# A nanobody against an ArsR family transcriptional regulator

The target was an ArsR family transcriptional regulator from Actinomycetes: MTMNGRALVFHALSEPTRLALLEHLRSGEHRVRDLVDHMGLAQSTVSVHLACLRDAGLVTVRAEGRASWFSLRRPDRLDALLRSADDLVEEPA

The starting nanobody, numbered sequentially rather than by an antibody scheme, was: QLQLVESGGGLVQAGGSMRLSCAASRNIFLYIIGWHRQAPGKQRELVAKIFIEFPYYADSVKGRFTISRDNTKNTVYLQMNSLKVEDTAVYYCAAARFGSPFDYWGQGTQVTVSS

All structures and changes in binding were computed predictions, not measurements.

## 1. G99F

Carrying G99F, the binder was predicted to bind less well than the template, the best design so far and here the starting sequence. Gly99, in CDR3, had only grazed the target's Arg26, Asp79 and Arg83. With phenylalanine there, the binder could not be placed reliably on the target, suggesting that the loop as it stood did not readily accept a large ring.

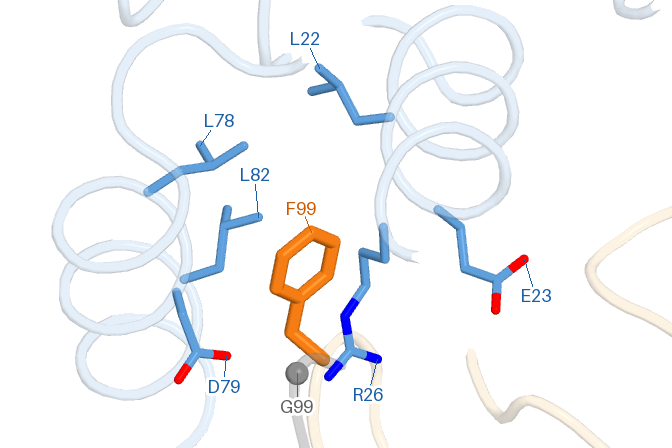
G99F near target Leu22, Arg26, Asp79 and Leu82, with the old side chain in gray, the new one in orange and target residues in blue. The close-ups each come from a single predicted structure, whose polar contacts are dashed; the description keeps to bonds found in a majority of the models.

## 2. L30K/F51N

The binder with L30K/F51N underperformed the template in predicted binding. In CDR2, Phe51 had rested against target Leu19, Ala20 and Glu23, while Leu30 in CDR1 had brushed target Leu19 and Asp86. The candidate had no dependable binding mode. Making both hydrophobic side chains polar probably sacrificed nonpolar contact, although the loss could not be assigned to either mutation.

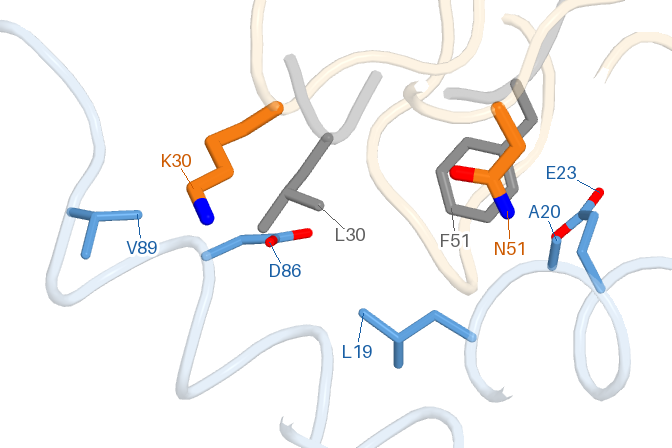
L30K/F51N with target Leu19, Ala20, Glu23, Asp86 and Val89.

## 3. F51Y

Under F51Y, predicted affinity for the target went up, and this candidate became the template. Tyr51 covered the same target residues as phenylalanine: Leu19, Ala20 and Glu23. New contacts appeared elsewhere, as binder Leu30 met target Val89, binder Tyr56 met target His24, and binder Arg97 formed a salt bridge with target Glu90. The added hydroxyl had no evident partner, so the benefit may have come from a small shift in how the binder sat.

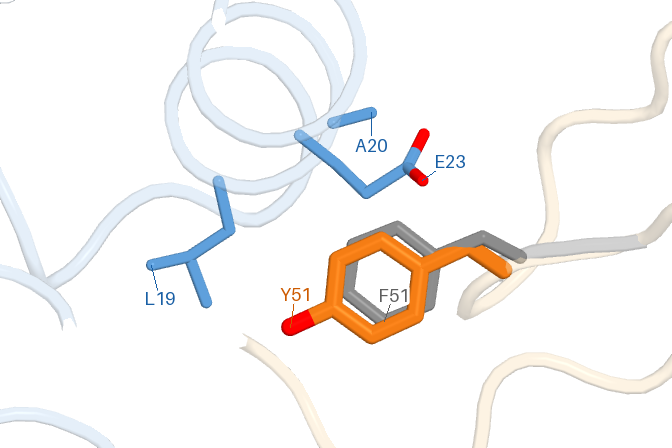
F51Y with target Leu19, Ala20 and Glu23.

## 4. G99F

The result of G99F on the Tyr51 template was much poorer predicted binding. Here the backbone of Gly99 had been hydrogen-bonded to target Arg26 and Arg83, and after the mutation no convincing complex emerged. Phenylalanine is both bulkier and less flexible than glycine, and either property could have disturbed this version of the loop.

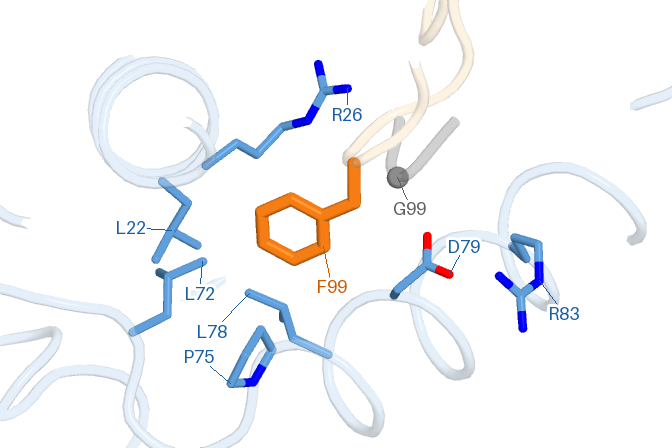
G99F with target residues including Arg26, Leu78, Asp79 and Arg83.

## 5. F98L

The change F98L left the binder's modelled hold on the target far looser. Phe98, in CDR3, had nestled among target Leu22, Glu23, Arg26, Leu78, Asp79 and Leu82, spanning two helical segments. With leucine, the binder's position became uncertain. Hydrophobicity alone was apparently insufficient at a site that suited the reach and flat face of a ring.

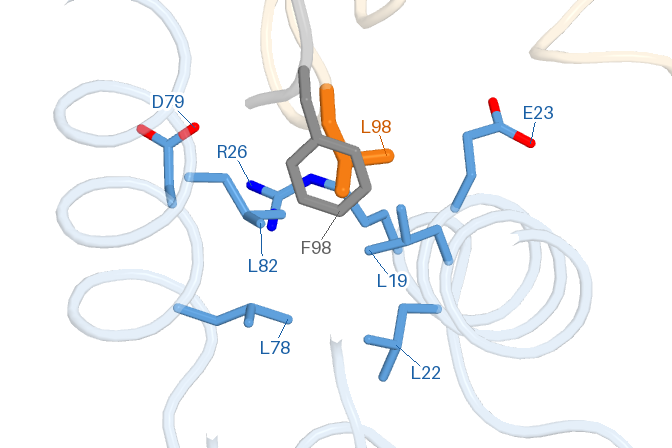
F98L with target residues including Leu22, Glu23, Arg26, Leu78 and Leu82.

## 6. P101D

Carrying P101D, the binder was improved in predicted binding over the template, and the mutation was kept alongside F51Y. Neither proline nor aspartate at this CDR3 position made lasting contact with the target, and elsewhere binder Ile52 lost its contact with target Leu19. The contacts did not explain the gain; an effect on loop shape or charge was possible.

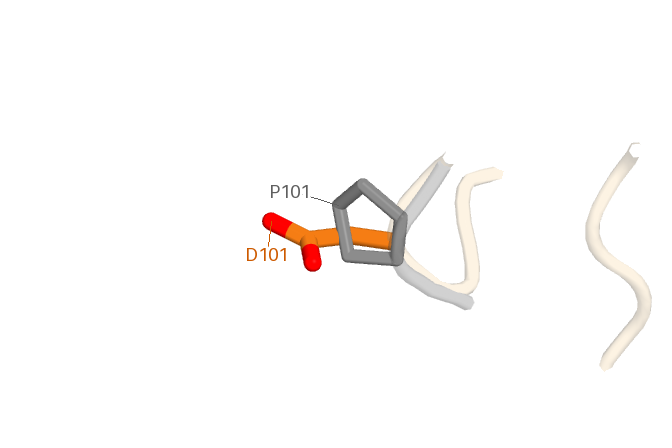
P101D, with no target residue close enough to be drawn.

## 7. G99F

The binder with G99F, now on the F51Y/P101D template, fell far short of that template in computed binding. Gly99 had made a backbone hydrogen bond to target Arg26, whereas the candidate found no well-defined placement. Removing the nearby proline had evidently not been enough to accommodate phenylalanine.

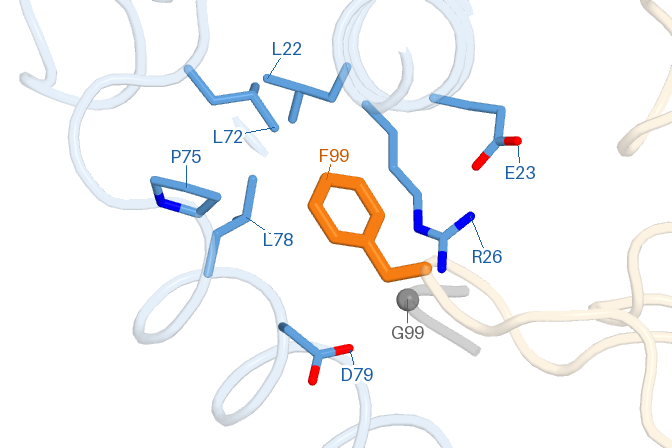
G99F with target residues including Leu22, Arg26, Leu78 and Asp79.

## 8. F98I

Under F98I, expected affinity went down steeply. The Phe98 ring had lain against target Leu22, Glu23, Arg26, Leu78 and Leu82, and isoleucine left the bound arrangement unresolved. Leucine and isoleucine branch differently yet fared alike, which pointed to the missing ring, with its size and flatness, as the likely cause.

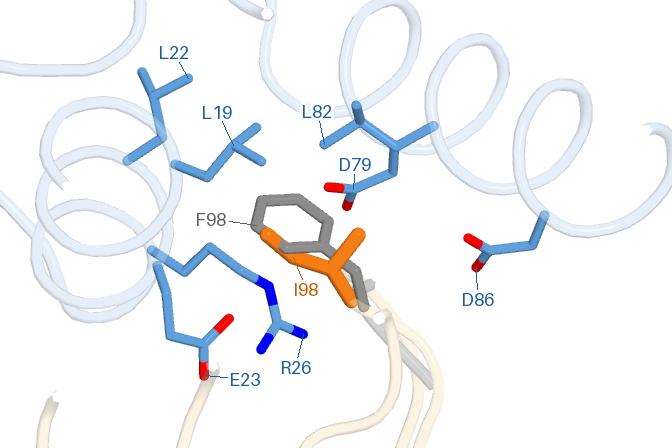
F98I with target residues including Leu22, Glu23, Arg26 and Leu82.

## 9. Y56N

The net effect of Y56N was poorer predicted binding. Tyr56, in CDR2, had leaned on target His24, while asparagine made only glancing contact with His24 and His38. The shorter, neutral amide seemed to give up the ring's packing without establishing a firm polar interaction in exchange.

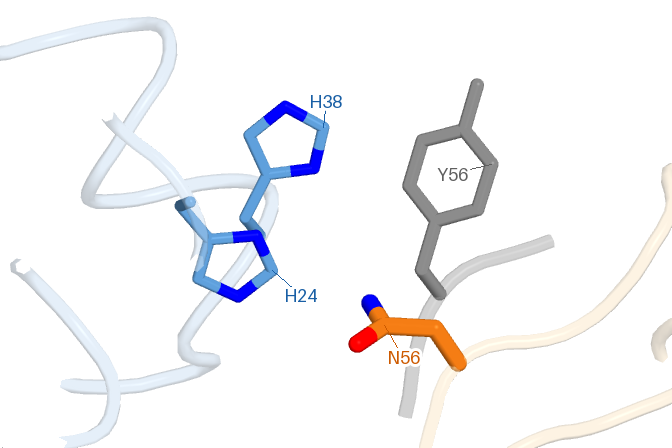
Y56N with target His24 and His38.

## 10. G99L

With the change G99L, the predicted grip on the target became much looser. The template's backbone hydrogen bond from Gly99 to target Arg26 gave way to a complex too uncertain to interpret. The difficulty in this template thus appeared to extend beyond aromatic rings to another bulky side chain.

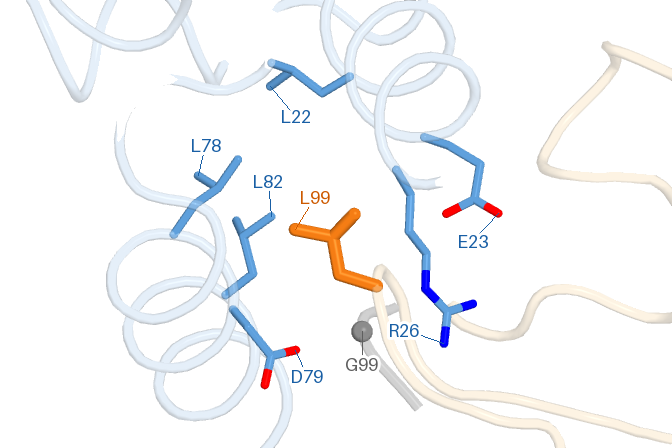
G99L with target residues including Leu22, Arg26, Asp79 and Leu82.

## 11. Y51V

Carrying Y51V, the binder was severely impaired in modelled binding relative to the template. Tyr51 had stretched across target Leu19, Ala20 and Glu23, and the valine candidate lacked a trustworthy binding mode. Valine is nonpolar but short. Taken with the phenylalanine, tyrosine and asparagine variants, the result suggested that this helical surface was best covered by an aromatic ring.

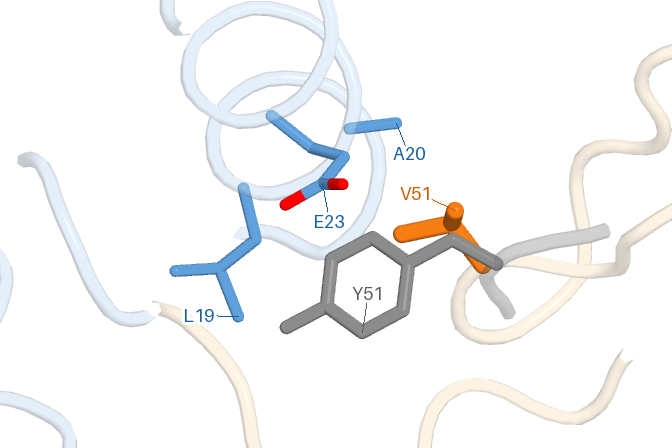
Y51V with target Leu19, Ala20 and Glu23.

## 12. I52L

The binder with I52L roughly matched the template in predicted binding, and isoleucine was retained. Ile52, in CDR2, had touched target Pro16; leucine reached both Pro16 and Leu19. The added contact brought no clear advantage, so this nonpolar patch seemed to accept either shape of aliphatic side chain.

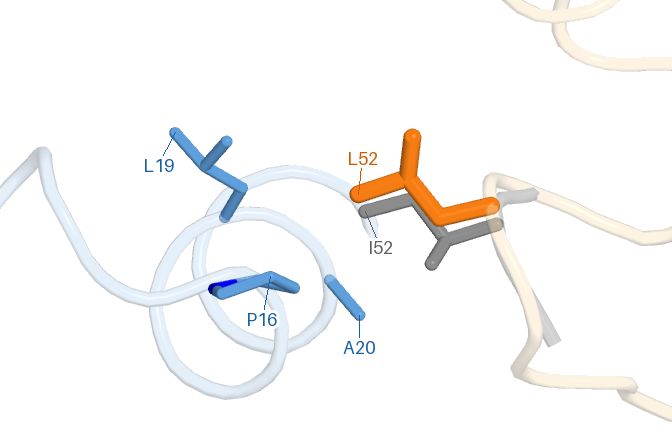
I52L with target Pro16, Leu19 and Ala20.

## 13. R26E

Under R26E, computed affinity dropped sharply. The binder's own Arg26, in CDR1, had formed a salt bridge with target Glu90, and after the charge reversal the binder could not be positioned with confidence. Glutamate would be expected to turn that attraction into repulsion, particularly along a target segment that also carries Asp86 and Asp87.

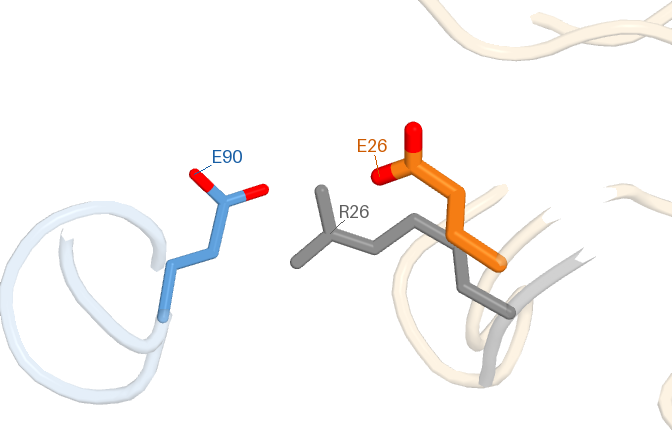
The binder's R26E mutation with target Glu90.

## 14. I32L

The outcome of I32L was weaker predicted binding. Both residues at this CDR1 position lay against target Glu23, but with leucine, binder Leu30 lost contact with target Val89 and binder Tyr56 with target His24. Isoleucine, which branches nearer the backbone, may have helped set the angle at which the binder met the target.

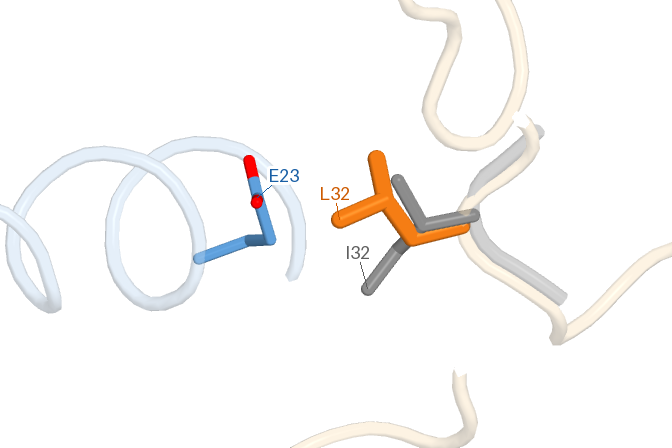
I32L with target Glu23.

## 15. A96R/G99F

The double change A96R/G99F tightened the binder's predicted hold, and both mutations entered the template. In CDR3, Ala96 had made no persistent contact, whereas Arg96 formed a salt bridge with target Glu23, despite lying near the like charge of target Arg26. Phe99 kept the backbone hydrogen bond to that arginine and settled against target Asp79, Leu82, Arg83 and Asp86. Elsewhere, binder Phe54 gained contact with target Pro16, while binder Tyr31 lost its hydrogen bond to target Glu90 and binder Arg97 its salt bridge to target Asp87.

G99F alone had been strongly unfavorable on this same template, so Arg96 made the difference, perhaps by anchoring the loop in a way that gave the ring a place. Because A96R was never tried alone, whether Phe99 added anything of its own remained unknown.

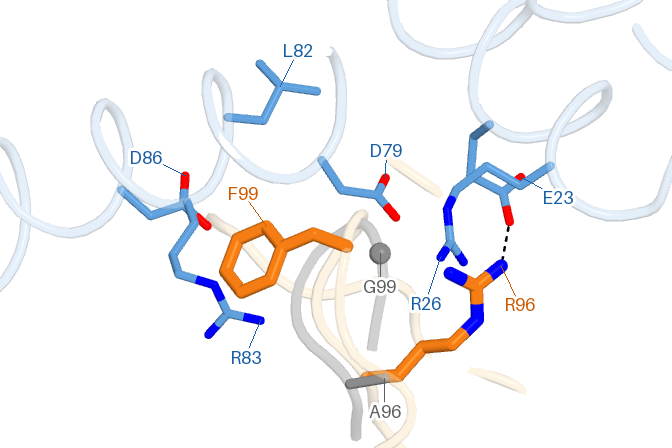
A96R/G99F with target Glu23, Arg26, Asp79, Leu82, Arg83 and Asp86.

## 16. R97Y

Carrying R97Y, the binder was predicted to bind far less well than the new template. Arg97, in CDR3, had been paired with target Glu90 in a salt bridge, and tyrosine produced no reliable complex. A neutral ring probably could not substitute for a flexible, positively charged side chain beside this acidic stretch.

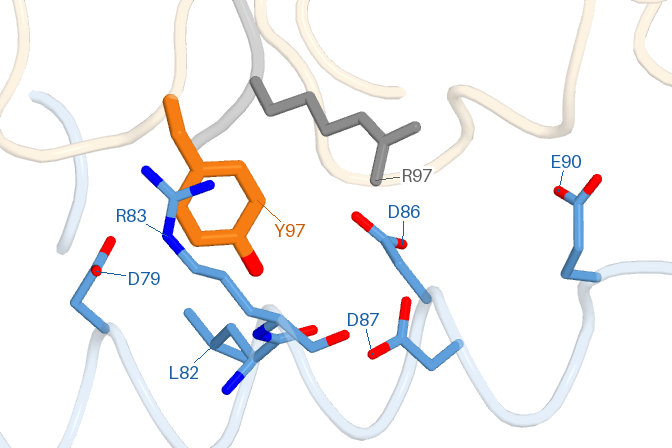
R97Y with target residues including Arg83, Asp86, Asp87 and Glu90.

## 17. Y56D

The binder with Y56D was predicted to outbind the template and took its place. Tyr56 had by then been in contact with target His24 and His38; aspartate retained both contacts and added a hydrogen bond to His38. Similarly sized asparagine had been unfavorable, suggesting that the charged carboxylate was the better partner for histidine, although that comparison involved an earlier template.

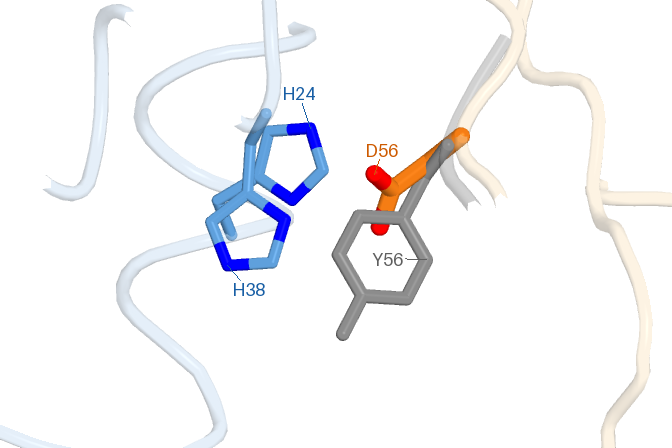
Y56D with target His24 and His38.

## 18. R96E

Under R96E, modelled affinity fell a long way. Binder Arg96 had bridged to target Glu23 while sitting close to target Arg26. Glutamate could in principle have paired with that arginine, but no credible bound arrangement resulted. Complementing Glu23 apparently mattered more than relieving the nearby repulsion.

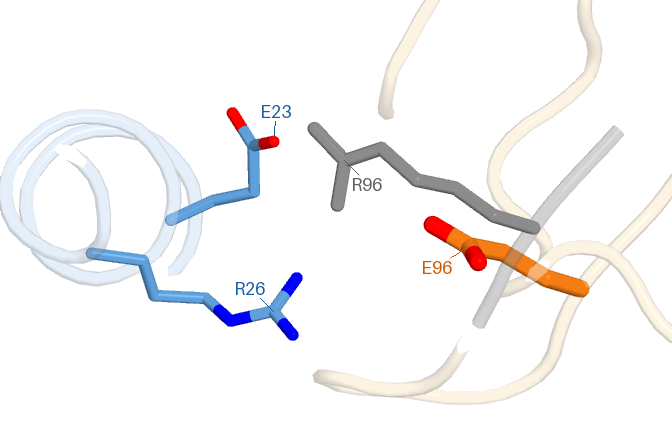
R96E with target Glu23 and Arg26.

## 19. F54W/R97N

The result of F54W/R97N was much poorer predicted binding. Phe54, in CDR2, had covered target Pro16, Thr17, Ala20 and Met39, and binder Arg97 had formed salt bridges with target Asp86 and Glu90. The candidate's placement was unclear. Loss of the positive charge was a plausible cause, given R97Y, but crowding by the larger tryptophan could not be separated from it.

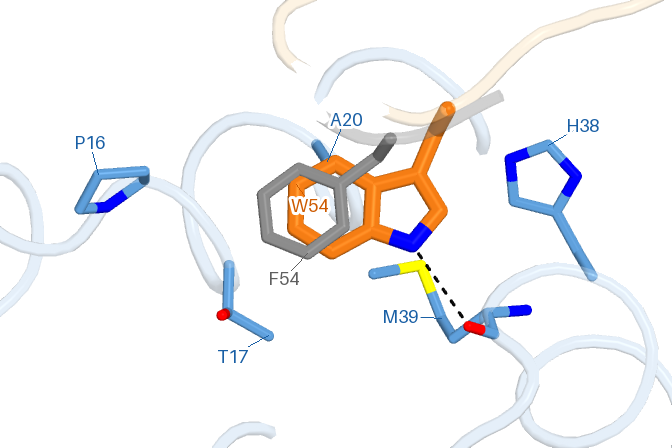
F54W with target Pro16, Thr17, Ala20, His38 and Met39.

## The resulting design and the target's preferences

The best design was candidate 17, which carried F51Y/Y56D/A96R/G99F/P101D. It was predicted to bind far better than the starting nanobody, and its interface was modelled with moderate confidence.

Its sequence was: QLQLVESGGGLVQAGGSMRLSCAASRNIFLYIIGWHRQAPGKQRELVAKIYIEFPDYADSVKGRFTISRDNTKNTVYLQMNSLKVEDTAVYYCAARRFFSDFDYWGQGTQVTVSS

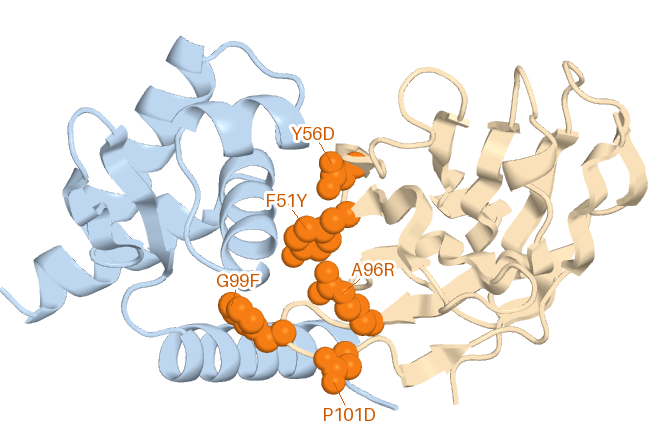
The whole final complex, with the target in pale blue, the binder in pale orange and side chains that differ from the start as orange spheres.

The predictions favored aromatic rings on the nonpolar parts of the target's helices: binder Phe98 against Leu22, Leu78 and Leu82, and Tyr51 across Leu19, Ala20 and Glu23. Binder Phe54 covered the adjoining patch but was never varied alone. Position 52 accepted isoleucine or leucine, whereas position 32 did better with isoleucine.

Around this core, they favored complementary polar groups. Binder Arg26 and Arg97 faced the target's acidic stretch from Asp86 to Glu90, binder Lys49 and Arg96 paired with target Glu23, and binder Asp56 met target His24 and His38. Aspartate was also preferred to proline at binder position 101, without a steady contact to explain why.

They disfavored aliphatic replacements for the rings at binder positions 51 and 98, acidic residues at 26 and 96, a neutral residue at 97 and asparagine at 56. A bulky residue at 99 was favorable only as phenylalanine accompanied by Arg96, so those two positions were best considered together.